# Reading a minibinder's interface, mutation by mutation

The starting design is a 79-residue helical minibinder that lies with its second helix across a DUF4242 domain-containing protein from Cyanophyceae. Every structure and outcome here is computed, and none has been measured.

Target: MALVIVETLADTPLTPENPTETDYQILDCLGARMGTWQYSLLSRDRLRMLCVFEAPDAESVRESYRRAGGTFDRIWSAQRVPPAAPPQPKGVPLTVIESIYPEDFTPEQWQVAHDALQTLDPEQGVAWVKSYLSLGHSRGFSELQAPNTEVVEAAYQQVGLPFSWVWSANVIQP

Starting design: MDWSAEEIERRAAEARRALDAVAELLRRDPGRRPDGDRSLNRIKLQLYVISQYPDGIGSPAGRAELDWLREATAALLAQ

The predicted pose of the binder on its target:
Amino acid sequence: MALVIVETLADTPLTPENPTETDYQILDCLGARMGTWQYSLLSRDRLRMLCVFEAPDAESVRESYRRAGGTFDRIWSAQRVPPAAPPQPKGVPLTVIESIYPEDFTPEQWQVAHDALQTLDPEQGVAWVKSYLSLGHSRGFSELQAPNTEVVEAAYQQVGLPFSWVWSANVIQP
Amino acid sequence: MDWSAEEIERRAAEARRALDAVAELLRRDPGRRPDGDRSLNRIKLQLYVISQYPDGIGSPAGRAELDWLREATAALLAQ
Repeated sequence: MALVIVETLADTPLTPENPTETDYQILDCLGARMGTWQYSLLSRDRLRMLCVFEAPDAESVRESYRRAGGTFDRIWSAQRVPPAAPPQPKGVPLTVIESIYPEDFTPEQWQVAHDALQTLDPEQGVAWVKSYLSLGHSRGFSELQAPNTEVVEAAYQQVGLPFSWVWSANVIQP
Repeated sequence: MDWSAEEIERRAAEARRALDAVAELLRRDPGRRPDGDRSLNRIKLQLYVISQYPDGIGSPAGRAELDWLREATAALLAQ
């Protein structure tokens, strides 16, 4: 079993609380291919969503979307750091920060900068929760507790972690 | 019959534990199904949907789904 991320960029706000028949069919097709939906992260403007699945491989998830007629931006296999997911934090806003890594940004450089991020002063209000990294190290995202996206962005700049998008997230889970 | 706030919270916690148990069973034996045409993933999404209503999972629809889930997972786990 592997972790698989599905990225969605929508032209109109997504409404997971009012799913379409296609949404239900994606999940049925996924279940038929031994996939389980774990949770999703939805931006506050509802135009960006990341879905986390556990499945045999990324192709199983991709075929589930194709068969159901679902749309997606990207699907990729991930490793989670740490491997055992901590519980979703309570009462503190969640920020998602997504990265497309430059070719010359190595996994070792990521680890050094990530270690530095974890030592940041708690009074800055940033607490890293978990990260998802593509197996080819081309992209990833992280979940952090922070009062706003600006604090997370500043923390990333301080430690030298590249990023492309940062947004406040709502957690979509059963 | 209306459930107390305490009873709603207890049943919601029970439902989440039941979902985790069913997910683990399906990981080990992917051929199992909890109930006919309803997949585990569809049940998960429906619980999220119900939780977004003003009455949350304490609504009549939420209570019915929690009762169904409890019975379906107990039957599956007893196999």

From helix 2, binder N41 and K44 hydrogen-bond to the target's backbone around W37, R42 pairs with target D28, and L45 and Y48 supply nonpolar contact. From helix 1, R16 reaches the target's terminal P174 and R27 pairs with target E54. Each mutant is compared with the parent sequence, meaning the best design so far.

## 1. K44M

Binder K44 hydrogen-bonds to the backbone of target W37 and rests against W37 and P174. What happens with methionine there?

Predicted affinity decreases sharply, and the model cannot place the binder reliably. Methionine is similarly long but lacks the charged, hydrogen-bonding tip, which probably matters here.

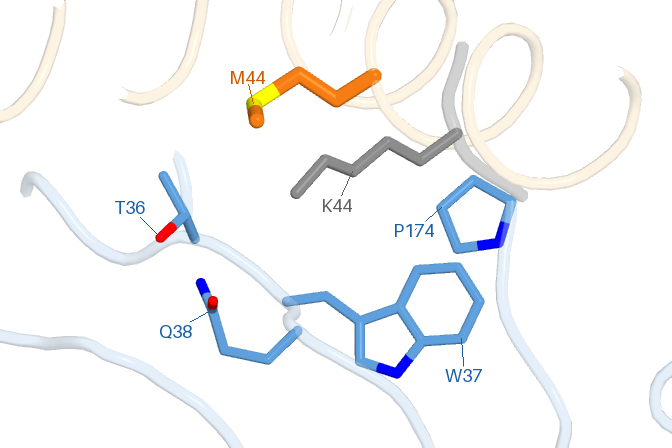
K44M overlaid on the parent's pose near target W37 and P174, with the old side chain gray, the new one orange and target residues blue. Each close-up shows one of several predicted models, with close polar atoms joined by dashes; some don't hold up in repeat predictions, and the text doesn't count them.

## 2. D37F

Binder D37, in helix 2, has no steady contact with the target. What does phenylalanine do in its place?

Predicted affinity increases, and D37F joins the parent sequence. The ring meets target G31, M34 and T36, probably covering surface that suits a nonpolar group better than a carboxylate. Binder R38 now touches target D28, while S39 loses its hydrogen bond to that residue.

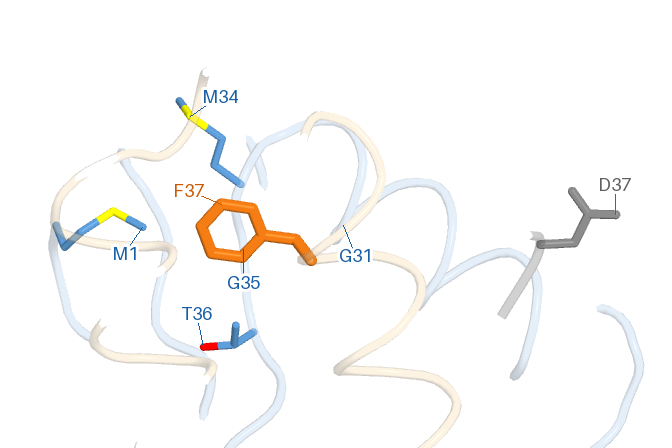
D37F near target G31, M34 and T36, with the old binder overlaid on the new pose.

## 3. K44R/A64R

Binder K44 bonds to the backbone of target W37, while A64 in helix 3 has no steady target contact. How do two arginines fare?

The pair increases predicted affinity, and both are kept. R44 retains lysine's contacts and adds a hydrogen bond to the backbone of target Q38; R64 makes no steady contact. Arginine's extra hydrogen-bond donors offer a plausible explanation, but neither mutation is tested alone.

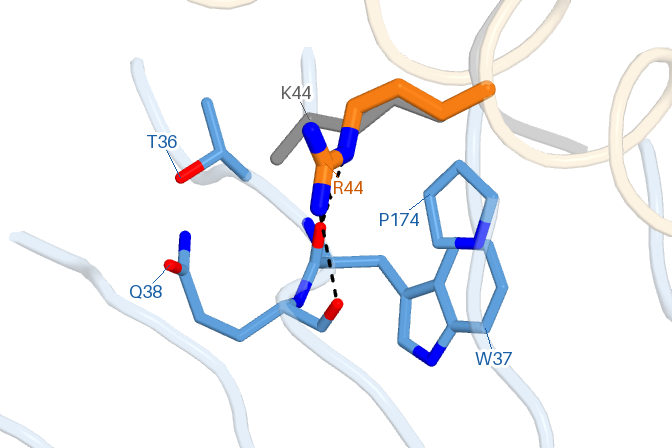
K44R beside target W37, Q38 and P174.

## 4. R27E/Q52E

Binder R27 forms a salt bridge with target E54, and Q52 lies against target E17. What if both become glutamate?

There is a large decrease in predicted affinity. Binder E27 now sits near the like charge of target E54, while E52 stays against target E17 and gains a salt bridge with target K90. Repulsion may outweigh the new pairing, though the two effects cannot be separated.

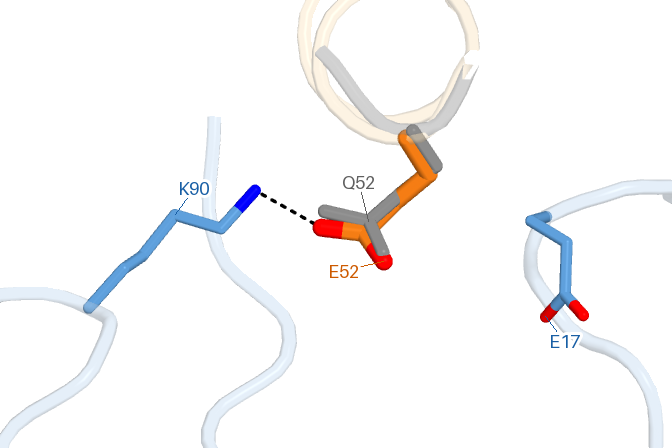
Q52E with target E17 and K90.

## 5. L47V

Binder L47, in helix 2, touches target P174 in the parent sequence. How does the smaller valine compare?

Predicted affinity decreases. V47 still reaches the proline, but binder Q46 loses its hydrogen bond to target Y24. Valine branches close to the backbone and suits helices less well than leucine, which may unsettle this stretch.

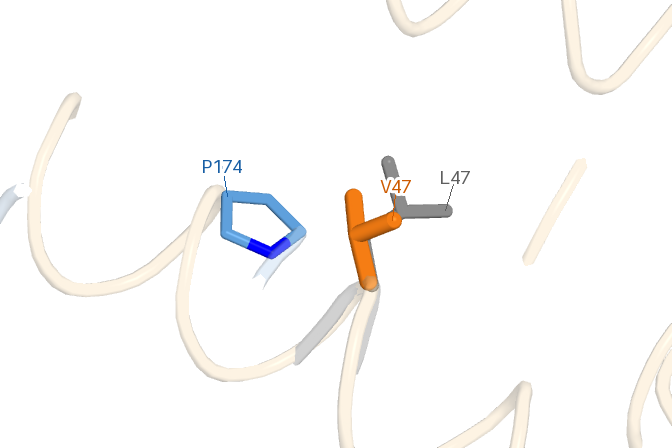
L47V next to target P174.

## 6. L45F

Binder L45 nestles among target P19, Y24, L27 and W37. What comes of an aromatic ring here?

Predicted affinity is essentially unchanged, so leucine stays. F45 keeps these contacts except the one with target Y24. The patch seems to accept either hydrophobic residue without rewarding extra bulk.

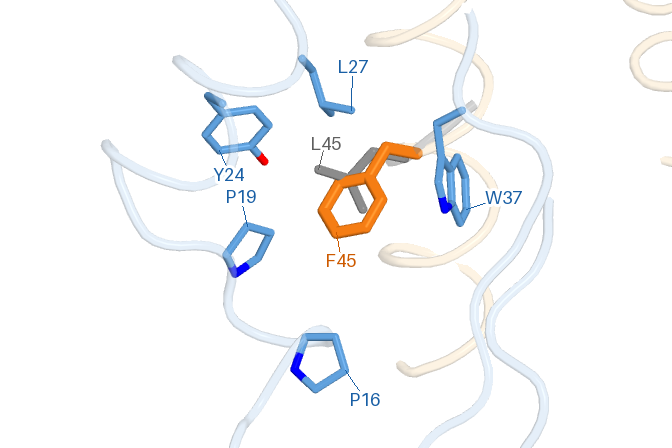
L45F among target P19, Y24, L27 and W37.

## 7. R38S

Binder R38 leans on target D28 from helix 2. What follows when it shrinks to serine?

Predicted affinity holds about level, and the parent sequence keeps arginine. S38 hydrogen-bonds to the backbone of target D28, so one modest contact may simply replace another.

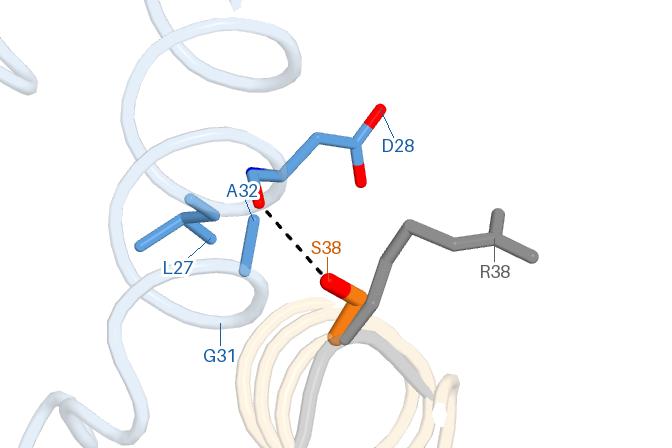
R38S near target L27, D28 and G31.

## 8. A15V

Binder A15, in helix 1, makes no steady contact with the target. What is the effect of valine?

An increase in predicted affinity carries A15V forward. Valine does not engage the target either, but binder F37 now reaches target M1, and binder L40 meets target T36. Hydrogen bonds from binder N41, R44 and Q46 to target L27, Q38 and Y24, respectively, disappear. The helices may settle differently, but the contacts give no clear explanation.

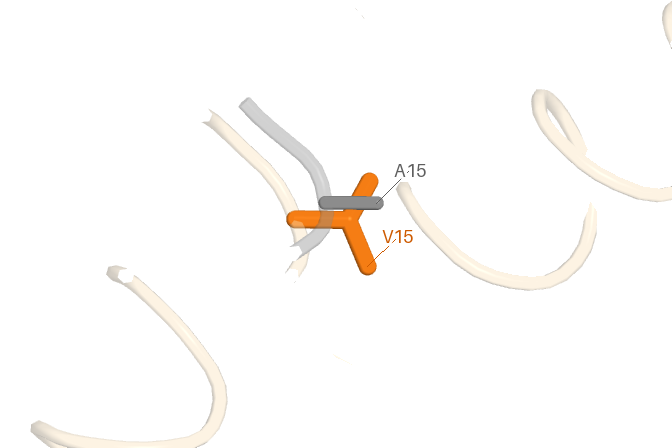
A15V, with no target residue close enough to draw.

## 9. R16F/L40R

Binder R16 touches target P174 and hydrogen-bonds to its backbone, while L40 rests on target T36. What happens with phenylalanine at 16 and arginine at 40?

Predicted affinity decreases steeply. F16 touches the proline without the hydrogen bond, and R40 only grazes the threonine. The salt bridges from binder R27 to target E54 and from binder R38 to target D28 also vanish. Either mutation could be responsible.

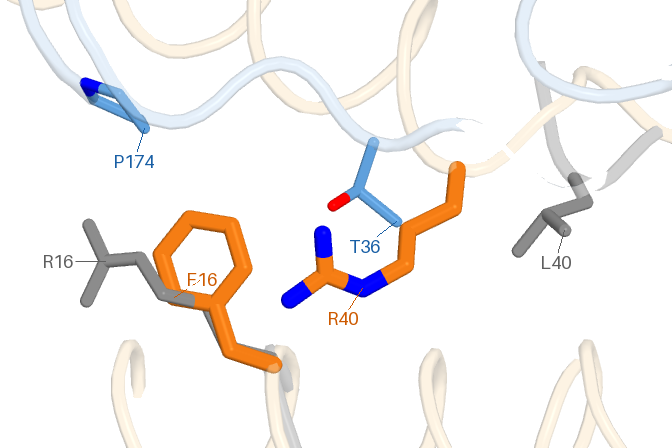
R16F/L40R near target P174 and T36, with the old binder overlaid on the new pose.

## 10. Y48R

Binder Y48 spans target P16, E17, I172 and Q173. How does arginine fare beside that glutamate?

The mutant shows a large decrease in predicted affinity, with no dependable placement on the target. Tyrosine's broad ring probably joins these two stretches of target chain in a way a flexible, charged side chain cannot.

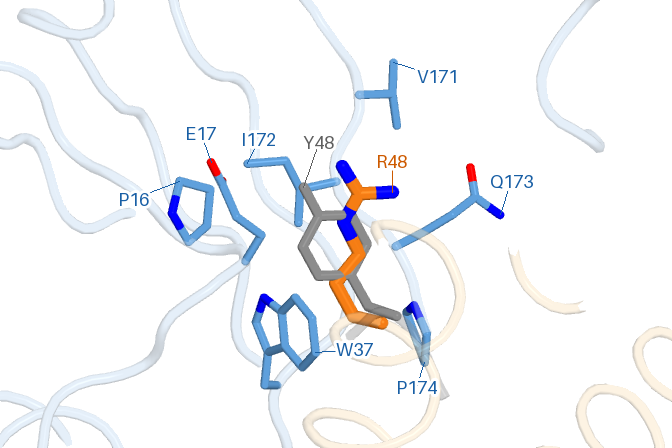
Y48R near target P16, E17, I172 and Q173.

## 11. F37S/R42W

Binder F37 covers target M1, G31, M34 and T36, while R42 lies against target Y24 and pairs with D28. What do serine and tryptophan do in their places?

Predicted affinity decreases greatly, and the binding arrangement becomes uncertain. Serine gives up the ring and tryptophan gives up the charge. Both losses could plausibly hurt, but their shares are unknown.

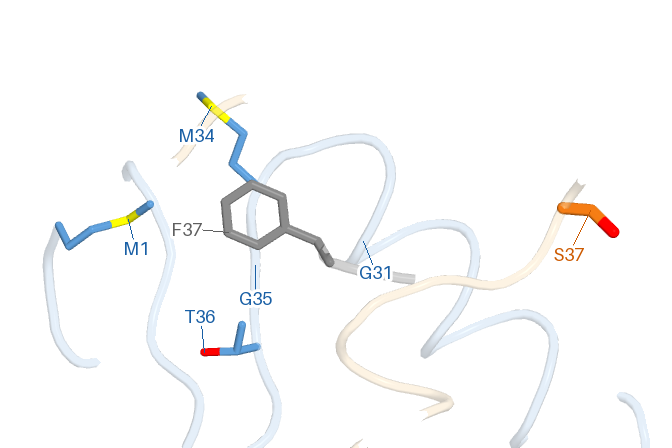
F37S near target M1, G31, M34 and T36, with the mutant overlaid on the parent's pose.

## 12. R27P/Y48R

Binder R27 pairs with target E54, and Y48 contacts target P16, E17, I172 and Q173. What results from proline at 27 together with arginine at 48?

Predicted affinity again decreases sharply, and no trustworthy pose emerges. Proline removes the charge and may distort helix 1, but Y48R alone already does comparable damage, so this says little about position 27.

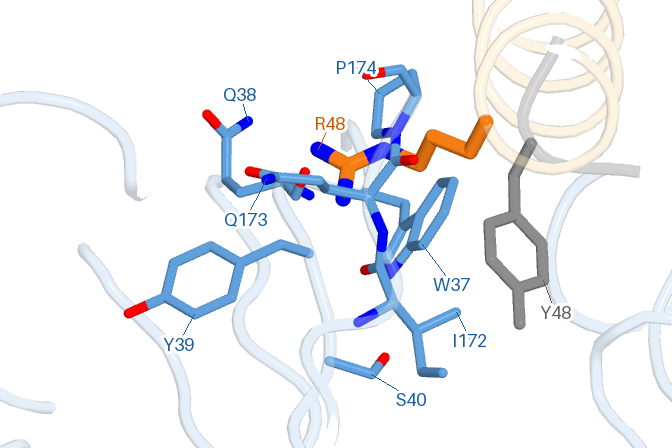
Y48R near target W37, I172 and Q173, with the mutant overlaid on the parent's pose.

## 13. E9R

Binder E9, early in helix 1, has no steady target contact. What does reversing its charge do?

It decreases predicted affinity. R9 makes no steady contact either, and binder N41 regains its hydrogen bond to the backbone of target L27. The contacts do not explain the result; altered charge balance within the binder is one possibility.

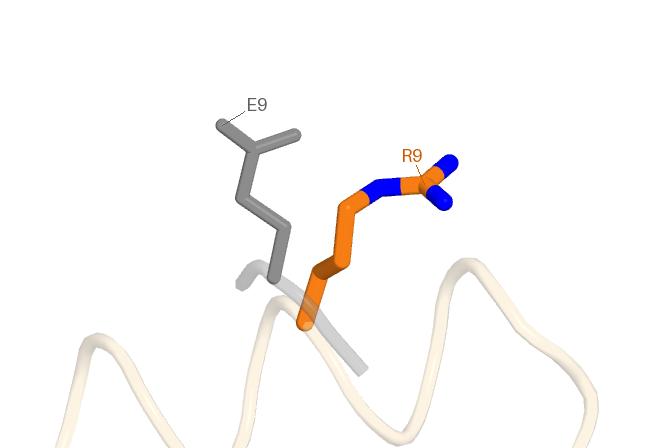
E9R, with no target residue within drawing range.

## 14. R44Q

Binder R44 bonds to the backbone of target W37 and lies against W37 and P174. How does neutral, polar glutamine compare?

A large decrease in predicted affinity follows. Q44 keeps only the proline contact. Binder R16 and R27 lose their links to target P174 and E54, while binder R33 and P34 move against target M34, suggesting a shifted pose. Taken with K44M, this implies that position 44 needs both reach and positive charge.

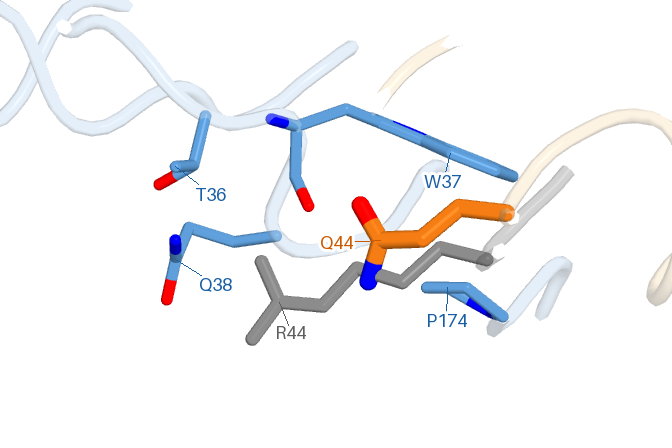
R44Q beside target W37, Q38 and P174.

## 15. Q46M

Binder Q46 only brushes target Y24 in the parent sequence. What difference does methionine make?

Predicted affinity decreases substantially. M46 is just as loosely engaged, so the local contact does not explain it. As with R44Q, binder R16 and R27 lose their target contacts and R33 and P34 meet target M34, hinting at an indirect effect on how the binder sits.

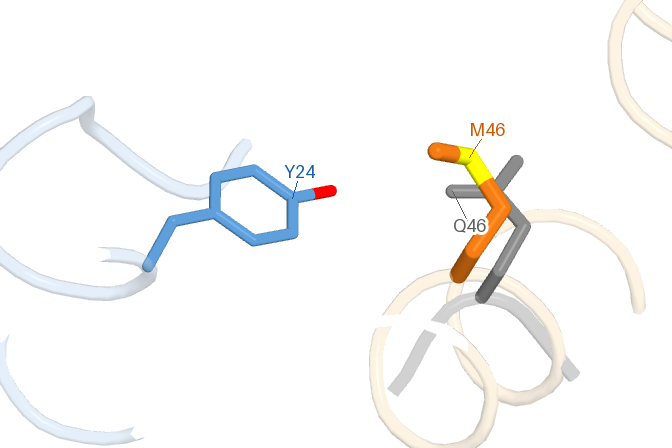
Q46M near target Y24.

## 16. R38V/L40H

Binder R38 now forms a salt bridge with target D28, and L40 touches target T36. What happens with valine at 38 and histidine at 40?

The decrease in predicted affinity is large. V38 has no steady contact, H40 hydrogen-bonds to target T36, and binder F37 loses target M1, G31 and M34. Displacement of that ring may be the cost. Serine was tolerated at 38 in an earlier parent sequence, but that cannot tell us which mutation matters here.

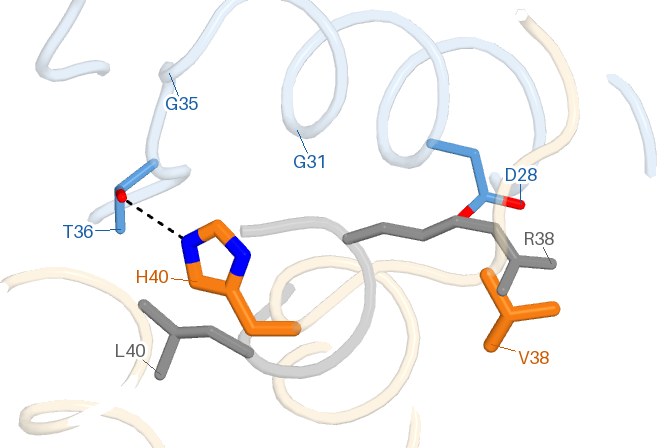
R38V/L40H near target D28, G31 and T36.

## What this target wants

The best design carries A15V/D37F/K44R/A64R. Its modelled interface is confident, and its predicted affinity is far above that of the starting design.

Final design: MDWSAEEIERRAAEVRRALDAVAELLRRDPGRRPDGFRSLNRIRLQLYVISQYPDGIGSPAGRRELDWLREATAALLAQ

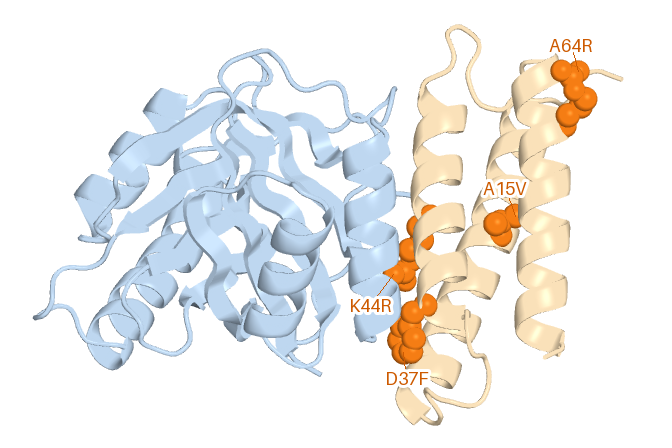
The final complex, with the target pale blue, the binder pale orange and side chains that differ from the start as orange spheres.

The predictions favor an interface carried by binder helix 2. They support phenylalanine at 37 over target G31, M34 and T36, and a long, positive side chain at 44 reaching the backbone of target W37. Binder position 45 accepts leucine or phenylalanine, 47 prefers leucine to valine, and 48 prefers tyrosine to arginine beside target P16 and I172.

Around this core, the favored design keeps binder R16 at target P174, R27 at target E54, and R38 and R42 at target D28, although R38 appears replaceable by serine and the others change only in paired mutants. Binder N41 bonds to the target's backbone throughout the favored designs, but is never varied.

The predictions argue against neutral side chains at binder 44, arginine at 48 and, less directly, an acid facing target E54. They also favor binder V15, E9 and Q46 over the alternatives tried, so positions with little or no target contact still deserve care.